# Fitting a nanobody to a TetR-type protein

How can a binder cover hydrophobic side chains when charges of both signs lie among them? This site on an HTH tetR-type domain-containing protein poses that problem: its helices and loops mix leucines and aromatic rings with acids and arginines, which need partners if they lose water.

Target sequence: MPTPESEPARPHRLPAAEGVTGPVPGTGPGGAAQPVRALADRKRQPSGDEARGRAMRAAISAIAEKGTAAVRMSDIAARAGMSTGHILYHFGKKDRLLLEVLAWSEADLGARFQQAADEAASPAEKLALFVRYYLPRHQGDERYALWTQVLAQRHDDAGRHLLTALSDAWEERLEAILREGQALGRFAAVDPSEFVIRAVAMLNGLSGDVMFGRSRWQHASAHSFALSALERELRPGGRA

Starting nanobody sequence: EVQLVESGGGLVQAGGSLRLSCVASGIIANLYFMAWYRQPPGNERDWVATIYNDIIVYADSVKGRFTVSRDNAKNTLYLQMNSLEPEDTATYYCWDNDREIWGQGTLVTVSS

This is the structural model for those sequences.
């Protein structure tokens, strides 16, 4: 009873690829705080969102330096070259800003994952990429900390549904990898929905262990441990 | 000071379509984190859809029939409603999540 009935489900954890979340410096597109729409629609003129983009990049930079607990709206304003009142008008208080920083960074990280997955040679490589992007890379992973803090906040309906959509996006990516592998005869014919539920539950549990320094395996083995379990379940053939 | 004004409601027969508009005005009007809600007669306000940047989420009851879109040049959020059913009869509101303000609403009536 300690899982979904007693607490909000823990969020999807991206692998701490290169040790950064979304728009902060890392493997993502130029480290820029570009929304997913802007990436998909690169030929468009810049929207009236340029001030918002600066505020998001400033917020991510400030969080990376100070952590979610210590960062203040005035820190973000100073880095963005904006007044504190201007930041508050766009985002409201810190808690609302953190939700929007999470949404932006998750969209960027999802785009980076998809770009890497499009270059992968096989569904098995895509699965390995998924596990790498999903799990935290180390104790103190800022992305996992941000997820945890945002999930602990109260949200109105619009915010709750946004959070659900961010989690669902990672489940959909995993399901797409599974379906591709099954269509190619590379993965066993397991029920996709049930597989995703089991896989995400295991990955979330392992993410917690990584974040709290409870390595009952070596650090690299958290990823290899998870991947081995998933690959064993997906092995095709009559051994079942 | 941001204001939201919905329009485009009216009477339509079942199976018909309507497009609602929500025009945002004010110095720093943006449609980044917005939602559509509806209030059926005599009932509580129900969530219909959320838009955050390019992420759009729909209530199950409207998926495949309703589409949200945005025109940043006009500071307008749209709700395209197709295949309307009598249970879609409601006052429709837009909601600015960042500033926690409602529009005035626009009535949609779907006759059988």
């Amino acid at each position: 009873m300690p899982t979904p009935e007693s607490e909000p489900a823990r969020p999807h954890r991206l692998p701490a690829a290169e040790g950064v979340t979304g728009p902060v410096p890392g493997t993502g597109p130029g480290g820029a705080a570009q929304p997913v729409r802007a990436l998909a629609d690169r030929k468009r003129q810049p929207s009236g969102d340029e001030a918002r983009g600066r505020a998001m990049r400033a917020a991510i930079s400030a969080i990376a330096e100070k952590g979610t607990a210590a960062v203040r709206m005035s820190d973000i304003a100073a880095r963005a070259g904006m007044s504190t009142g201007h930041i508050l008008y766009h985002f409201g208080k810190k808690d609302r800003l953190l939700l929007e920083v999470l949404a932006w960074s998750e969209a960027d990280l999802g785009a980076r994952f998809q770009q890497a997955a499009d270059e992968a040679a096989s569904p098995a490589e895509k699965l390995a990429l998924f596990v790498r992007y999903y799990l935290p890379r180390h104790q103190g992973d800022e992305r996992y900390a941000l997820w945890t803090q945002v999930l602990a906040q109260r949200h109105d309906d619009a915010g709750r549904h946004l959070l659900t959509a961010l989690s669902d996006a990672w489940e959909e990516r995993l399901e797409a990898i599974l379906r591709e592998g099954q269509a190619l005869g590379r993965f066993a014919a397991v029920d996709p929905s049930e597989f995703v539920i089991r896989a995400v539950a295991m990955l979330n549990g392992l993410s917690g262990d990584v974040m709290f320094g409870r390595s009952r395996w070596q650090h690299a083995s958290a990823h290899s441990f998870a991947l081995s379990a998933l690959e064993r379940e997906l092995r095709p053939g009559g051994r079942a | 000071e941001v204001q939201l004004v919905e329009s485009g409601g009216g009477l339509v027969q079942a199976g018909g379509s309507l497009r609602l508009s929500c025009v945002a005005s004010g110095i720093i009007a943006n449609l980044y984190f917005m939602a559509w809600y509806r209030q059926p007669p005599g009932n509580e306000r129900d969530w219909v859809a959320t838009i955050y940047n390019d992420i759009i989420v729909y209530a199950d009851s409207v998926k495949g029939r309703f589409t949200v879109s945005r025109d940043n040049a006009k500071n307008t959020l749209y709700l395209q409603m197709n295949s309307l059913e009598p249970e879609d009869t409601a006052t429709y509101y837009c909601w600015d999540n960042d500033r926690e303000i409602w529009g005035q609403g626009t009535l949609v009536t779907v006759s059988s």

All structures and binding outcomes here are computed, not measured. Each step makes replacements in the template, the best design so far. Numbering is sequential along each chain, and residues belong to the binder unless marked as the target's.

## 1. A35P

Q: What does A35P do in CDR1?

A: The calculation disfavors it. Neither the starting design nor the variant has a reliable pose, so contacts cannot explain why.

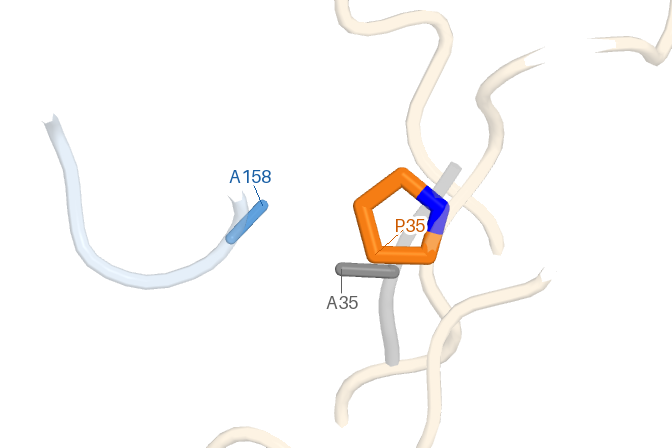
A35P near target A158, with the old side chain gray, the new one orange and the target blue. In every panel, a dashed line is a polar contact in that particular model; the text follows the consensus of the predictions, so the two can differ.

## 2. I55V, N97R and D98V

Q: How does I55V in CDR2 fare with N97R and D98V in CDR3?

A: The variant is predicted to bind worse. Its placement remains uncertain, and no single replacement can be blamed.

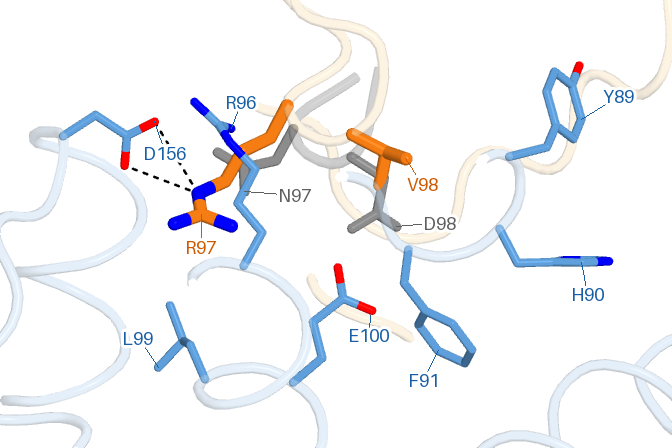
N97R and D98V near target F91, R96, E100 and D156.

## 3. N30G

Q: What happens when N30G removes a CDR1 side chain?

A: Predicted binding is about the same, and the template stays. A pose emerges, but G30 makes no lasting contact with the target.

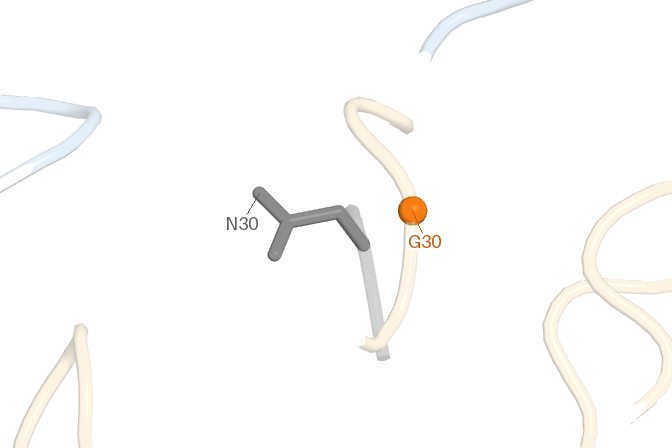
N30G, with the old binder laid onto the new pose and no target residue close enough to draw.

## 4. F33L

Q: What comes of F33L, trading a CDR1 ring for a branched side chain?

A: It is disfavored by the calculation. With no dependable pose before or after, the cause is unclear.

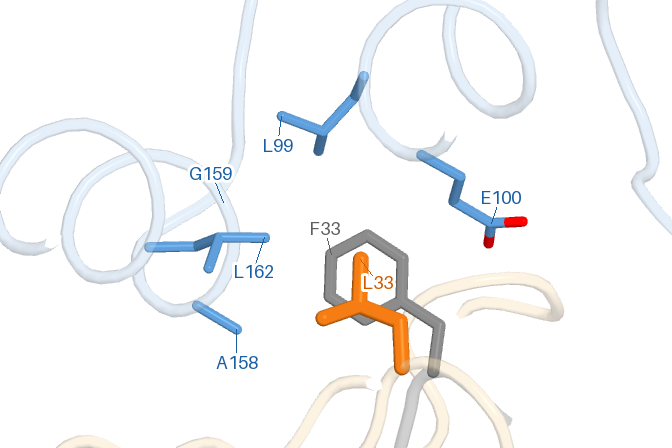
F33L near target L99, E100 and L162.

## 5. N53L and N97Y

Q: What about N53L in CDR2 together with N97Y in CDR3?

A: Worse binding is predicted. Both side chains become more hydrophobic, but the binder cannot be placed well enough to interpret the result.

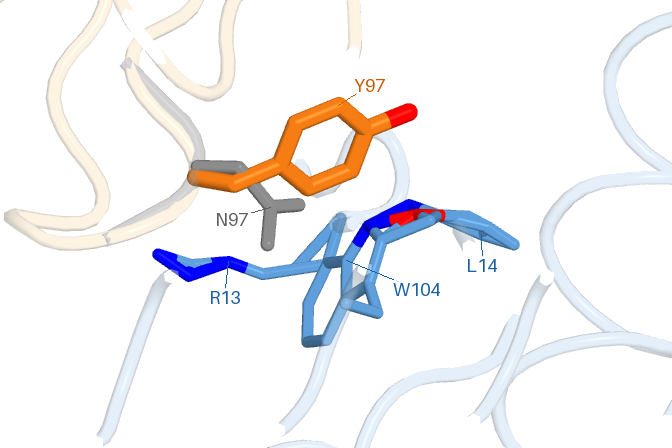
N97Y near target R13, L14 and W104, with the old binder laid onto the new pose.

## 6. I28N and N53L

Q: And if N53L accompanies I28N in CDR1?

A: The calculation disfavors this pair too. Again, there is no trustworthy interface to supply a reason.

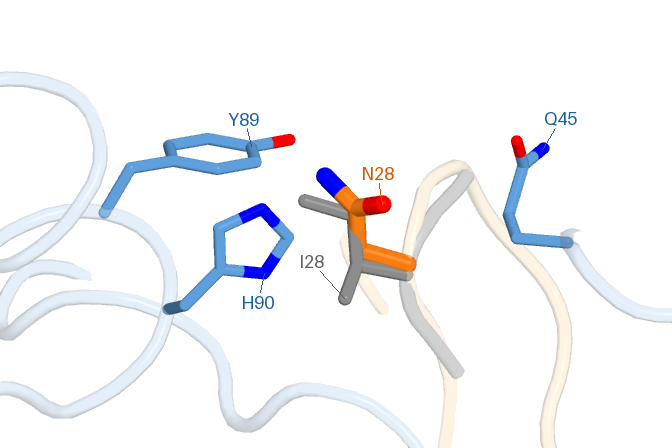
I28N near target Q45, Y89 and H90, with the old binder laid onto the new pose.

## 7. N30G, D54E and N97Y

Q: How do N30G, D54E and N97Y, one in each CDR, act together?

A: They are predicted to bind better, and all enter the template. The binder now has a defined pose, with Y97 resting against target R96, L99 and D156, while G30 and E54 make no steady contact.

Tyrosine's broad ring and polar tip plausibly suit this mixed patch. Still, N97Y also appears in the disfavored step 5, so the credit belongs to the combination.

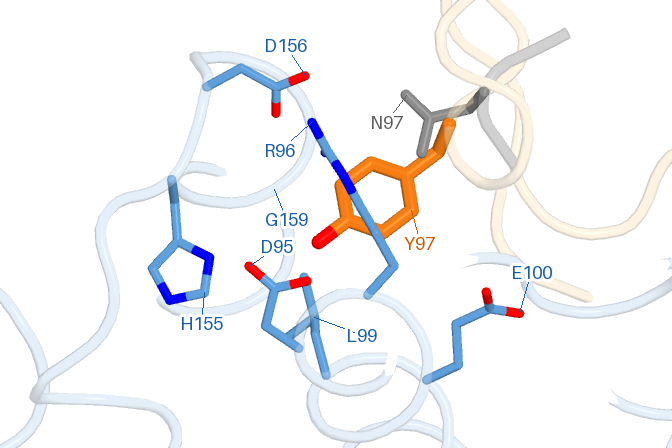
N97Y among target R96, L99, D156 and G159.

## 8. Y32K and I56V

Q: What follows from Y32K in CDR1 and I56V in CDR2?

A: Predicted binding is far worse. In the template, Y32 hydrogen-bonds to target D49 and lies against target R52, whereas I56 has no lasting contact. The variant has no reliable pose. Losing the ring and bringing a positive charge near that arginine may be responsible, though Y32K is not tested alone.

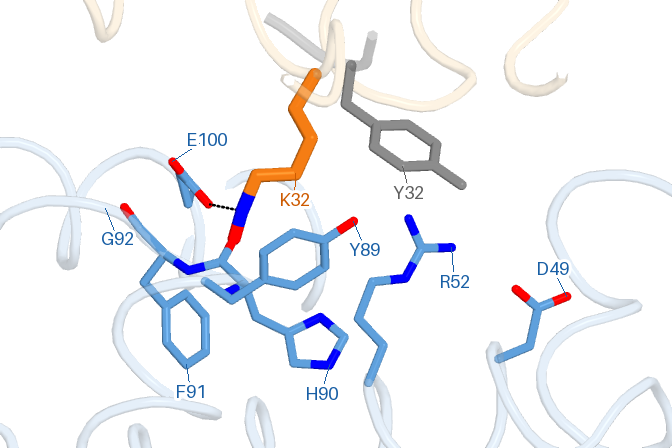
Y32K near target D49, R52 and F91.

## 9. D98S

Q: What is the effect of D98S in CDR3?

A: The calculation strongly favors it, making this the template. D98 touches target H90 and F91 but sits near the like charge of target E100. In a shifted pose, S98 keeps the contact with target F91 and hydrogen-bonds to that glutamate. A small, neutral hydroxyl probably turns a repulsion into an attraction.

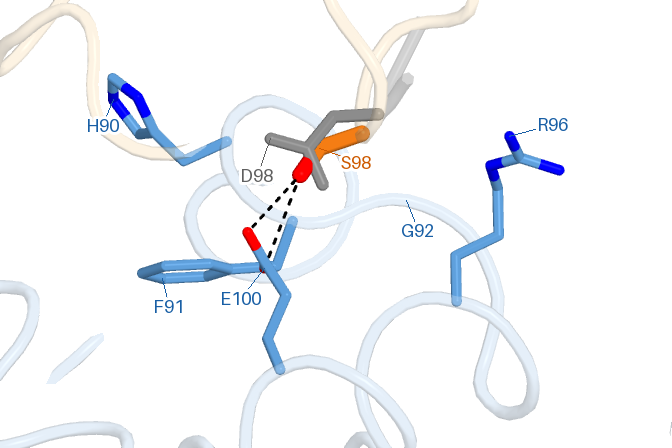
D98S beside target H90, F91 and E100.

## 10. N53L

Q: What does N53L do by itself?

A: Computed binding hardly changes, so it is not kept. N53 has no steady partner, while L53 meets target W104. Y52 also gains contact with target W104, Y32 with target D49, and W47 with target A158. These added contacts bring no clear benefit.

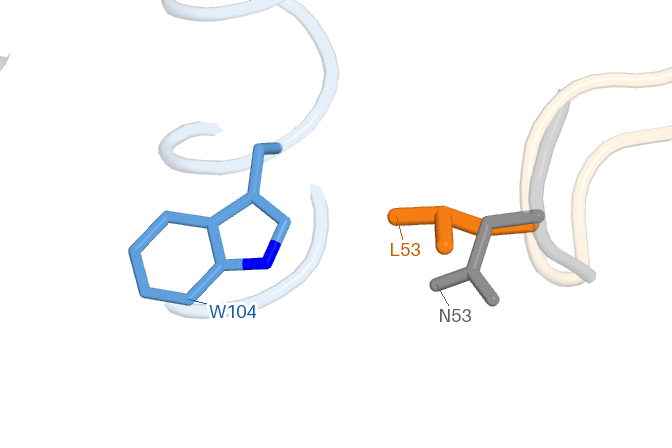
N53L beside target W104.

## 11. F33Y and Y97N

Q: What if F33Y adds a hydroxyl while Y97N restores the original asparagine?

A: The pair is predicted to bind far worse. Beforehand, F33 sits against target L99, E100 and L162. Y97 covers target R96, L99, D156 and G159, with a backbone hydrogen bond to that arginine. Afterward, no dependable pose remains. The hydroxyl may fit poorly among leucines, or asparagine may cover too little surface; the effects cannot be separated.

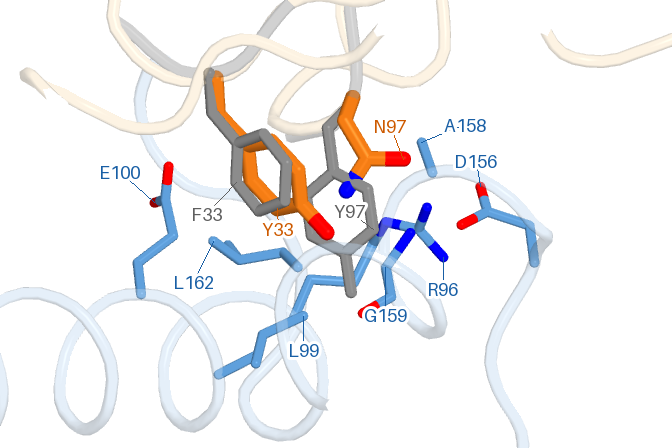
F33Y and Y97N near target R96, L99 and L162, with the variant laid onto the earlier pose.

## 12. G30H

Q: How does G30H in CDR1 compare?

A: The calculation is roughly indifferent, and glycine stays. Unlike G30, H30 reaches target R52, but the pose shifts and framework Y37 loses contact with target A158. Gain and loss may cancel.

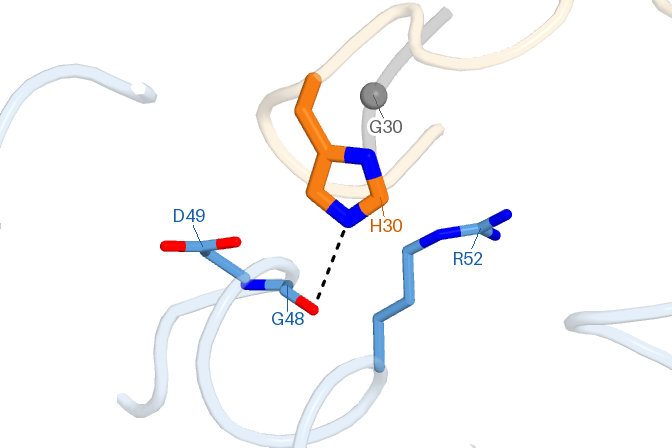
G30H near target G48, D49 and R52.

## 13. W95L

Q: What happens with W95L in CDR3?

A: It is predicted to bind worse. W95 hydrogen-bonds to target D156, while L95 has no persistent contact. Leucine lacks the indole's reach and NH donor, which likely explains the loss. The pose shifts, letting Y97 hydrogen-bond to target D156 and adding packing by Y32 and W47, apparently without making up the difference.

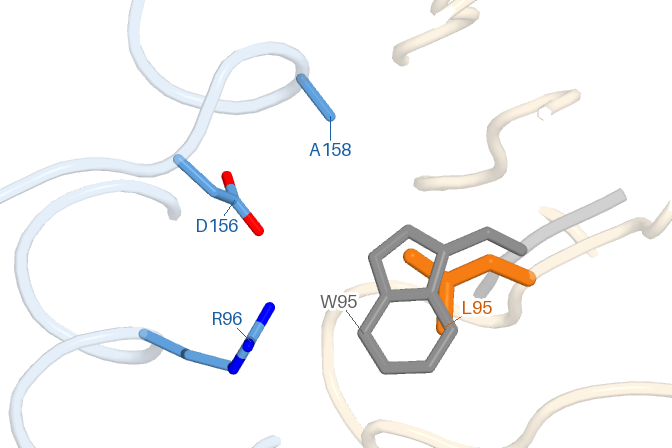
W95L near target R96, D156 and A158.

## 14. I28N and N53L

Q: How do I28N and N53L fare on the current template?

A: The calculation favors them, and both are carried forward. I28 only grazes target H90, whereas N28 settles against it as the pose shifts. L53 reaches target W104, which N53 does not, and Y32, W47 and Y52 gain the contacts seen in step 10.

Since N53L alone is neutral there, I28N appears to make the difference, at least alongside L53, perhaps because an amide suits the polar histidine. The same pair is disfavored in step 6, so its value depends on the surrounding design.

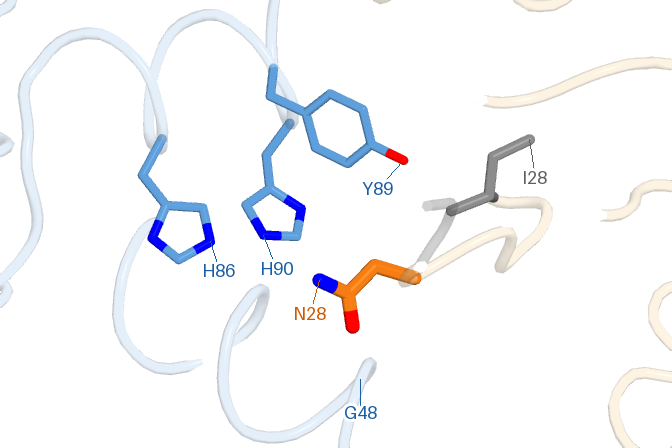
I28N near target H86, Y89 and H90.

## 15. Y32R and Y97V

Q: What results from exchanging two tyrosines through Y32R and Y97V?

A: Far worse binding is predicted. The pose shifts, and R32 gives up the tyrosine's hydrogen bond to target D49. It gains a salt bridge with target E100 and a hydrogen bond to the backbone of target H90, but lies near the like charge of target R52, which loses its bond to S98.

V97 keeps the backbone bond to target R96, yet packs only against target A158. Repulsion and the loss of Y97's broad coverage could both contribute.

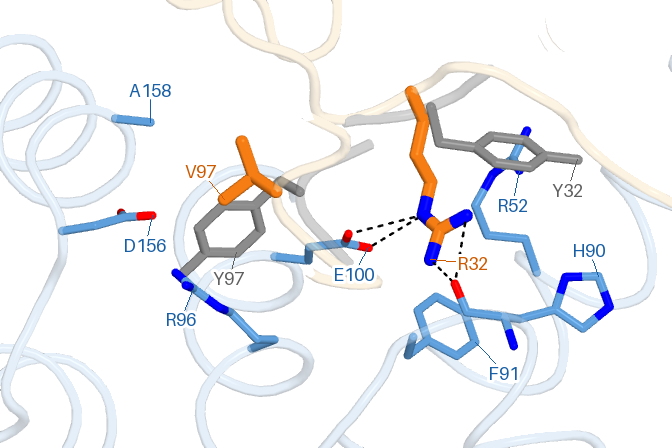
Y32R and Y97V among target R52, R96, E100 and A158.

## 16. T50F, L53I and Y97R

Q: What do T50F and L53I in CDR2 do alongside Y97R?

A: They are strongly disfavored by the calculation. F50 touches target A158 and H161 but lacks threonine's hydrogen bond to that alanine's backbone. I53 keeps contact with target W104 and adds target A103 and A107. R97 trades the tyrosine's packing and backbone bond for a salt bridge with target D156, close to positively charged target R96.

The pose shifts, and I27 and Y32 lose their hydrogen bonds to the target. Lost bonds and repulsion may outweigh the new contacts, but no replacement is isolated.

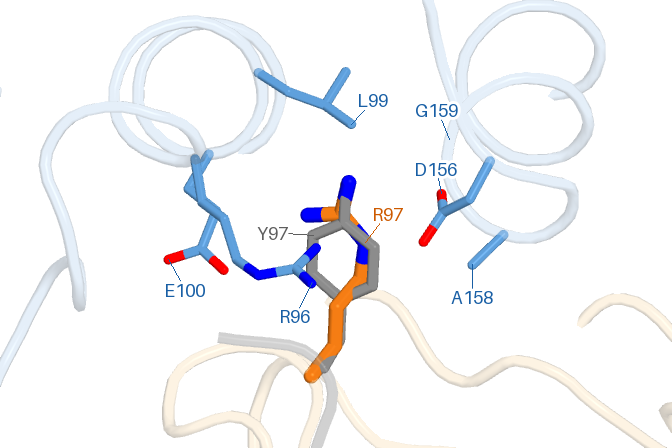
Y97R near target R96, L99 and D156, with the old binder laid onto the new pose.

## The resulting design

The best design comes from step 14 and is predicted to bind far better than the start, with a well-defined interface. It carries I28N, N30G, N53L, D54E, N97Y and D98S.

Final sequence: EVQLVESGGGLVQAGGSLRLSCVASGINAGLYFMAWYRQPPGNERDWVATIYLEIIVYADSVKGRFTVSRDNAKNTLYLQMNSLEPEDTATYYCWDYSREIWGQGTLVTVSS

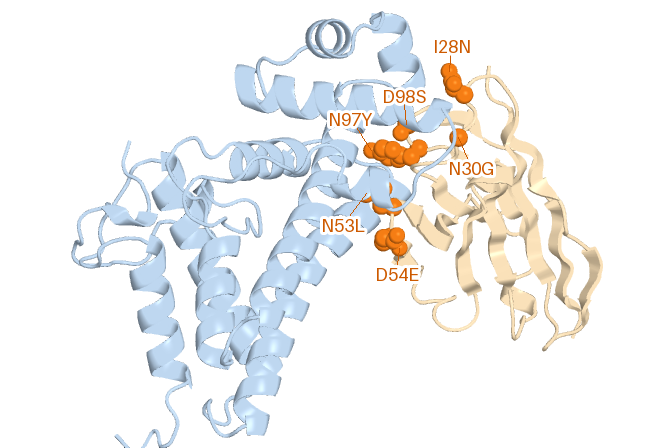
The final complex, with the target pale blue, the binder pale orange and side chains that differ from the start as orange spheres.

## What this target wants

In CDR3, the predictions most clearly favor a small, neutral hydrogen-bond partner at 98, where serine links target R52 and E100. They also prefer tryptophan to leucine at 95, beside target D156. Tyrosine at 97, across target R96, L99 and D156, features in every favored design, although it is never tested alone. Nearby, binder E100 forms a salt bridge with target R96, and R99 bonds to the backbone of target Y89.

In CDR1, the favored design places polar N28 against target H90, the ring and hydroxyl of Y32 at target R52 and D49, and hydrophobic F33 on target L99 and L162. In CDR2, Y52 and L53 cover target W104, and the T50 hydroxyl bonds to the backbone of target A158. Framework aromatics Y37 and W47 rest against target D157 and A158.

The predictions argue against an acid at 98 and, less directly, against positive charges at 32 or 97, near the target's arginines. They favor aromatic coverage with neutral hydrogen bonds over a new salt bridge that also brings like charges together.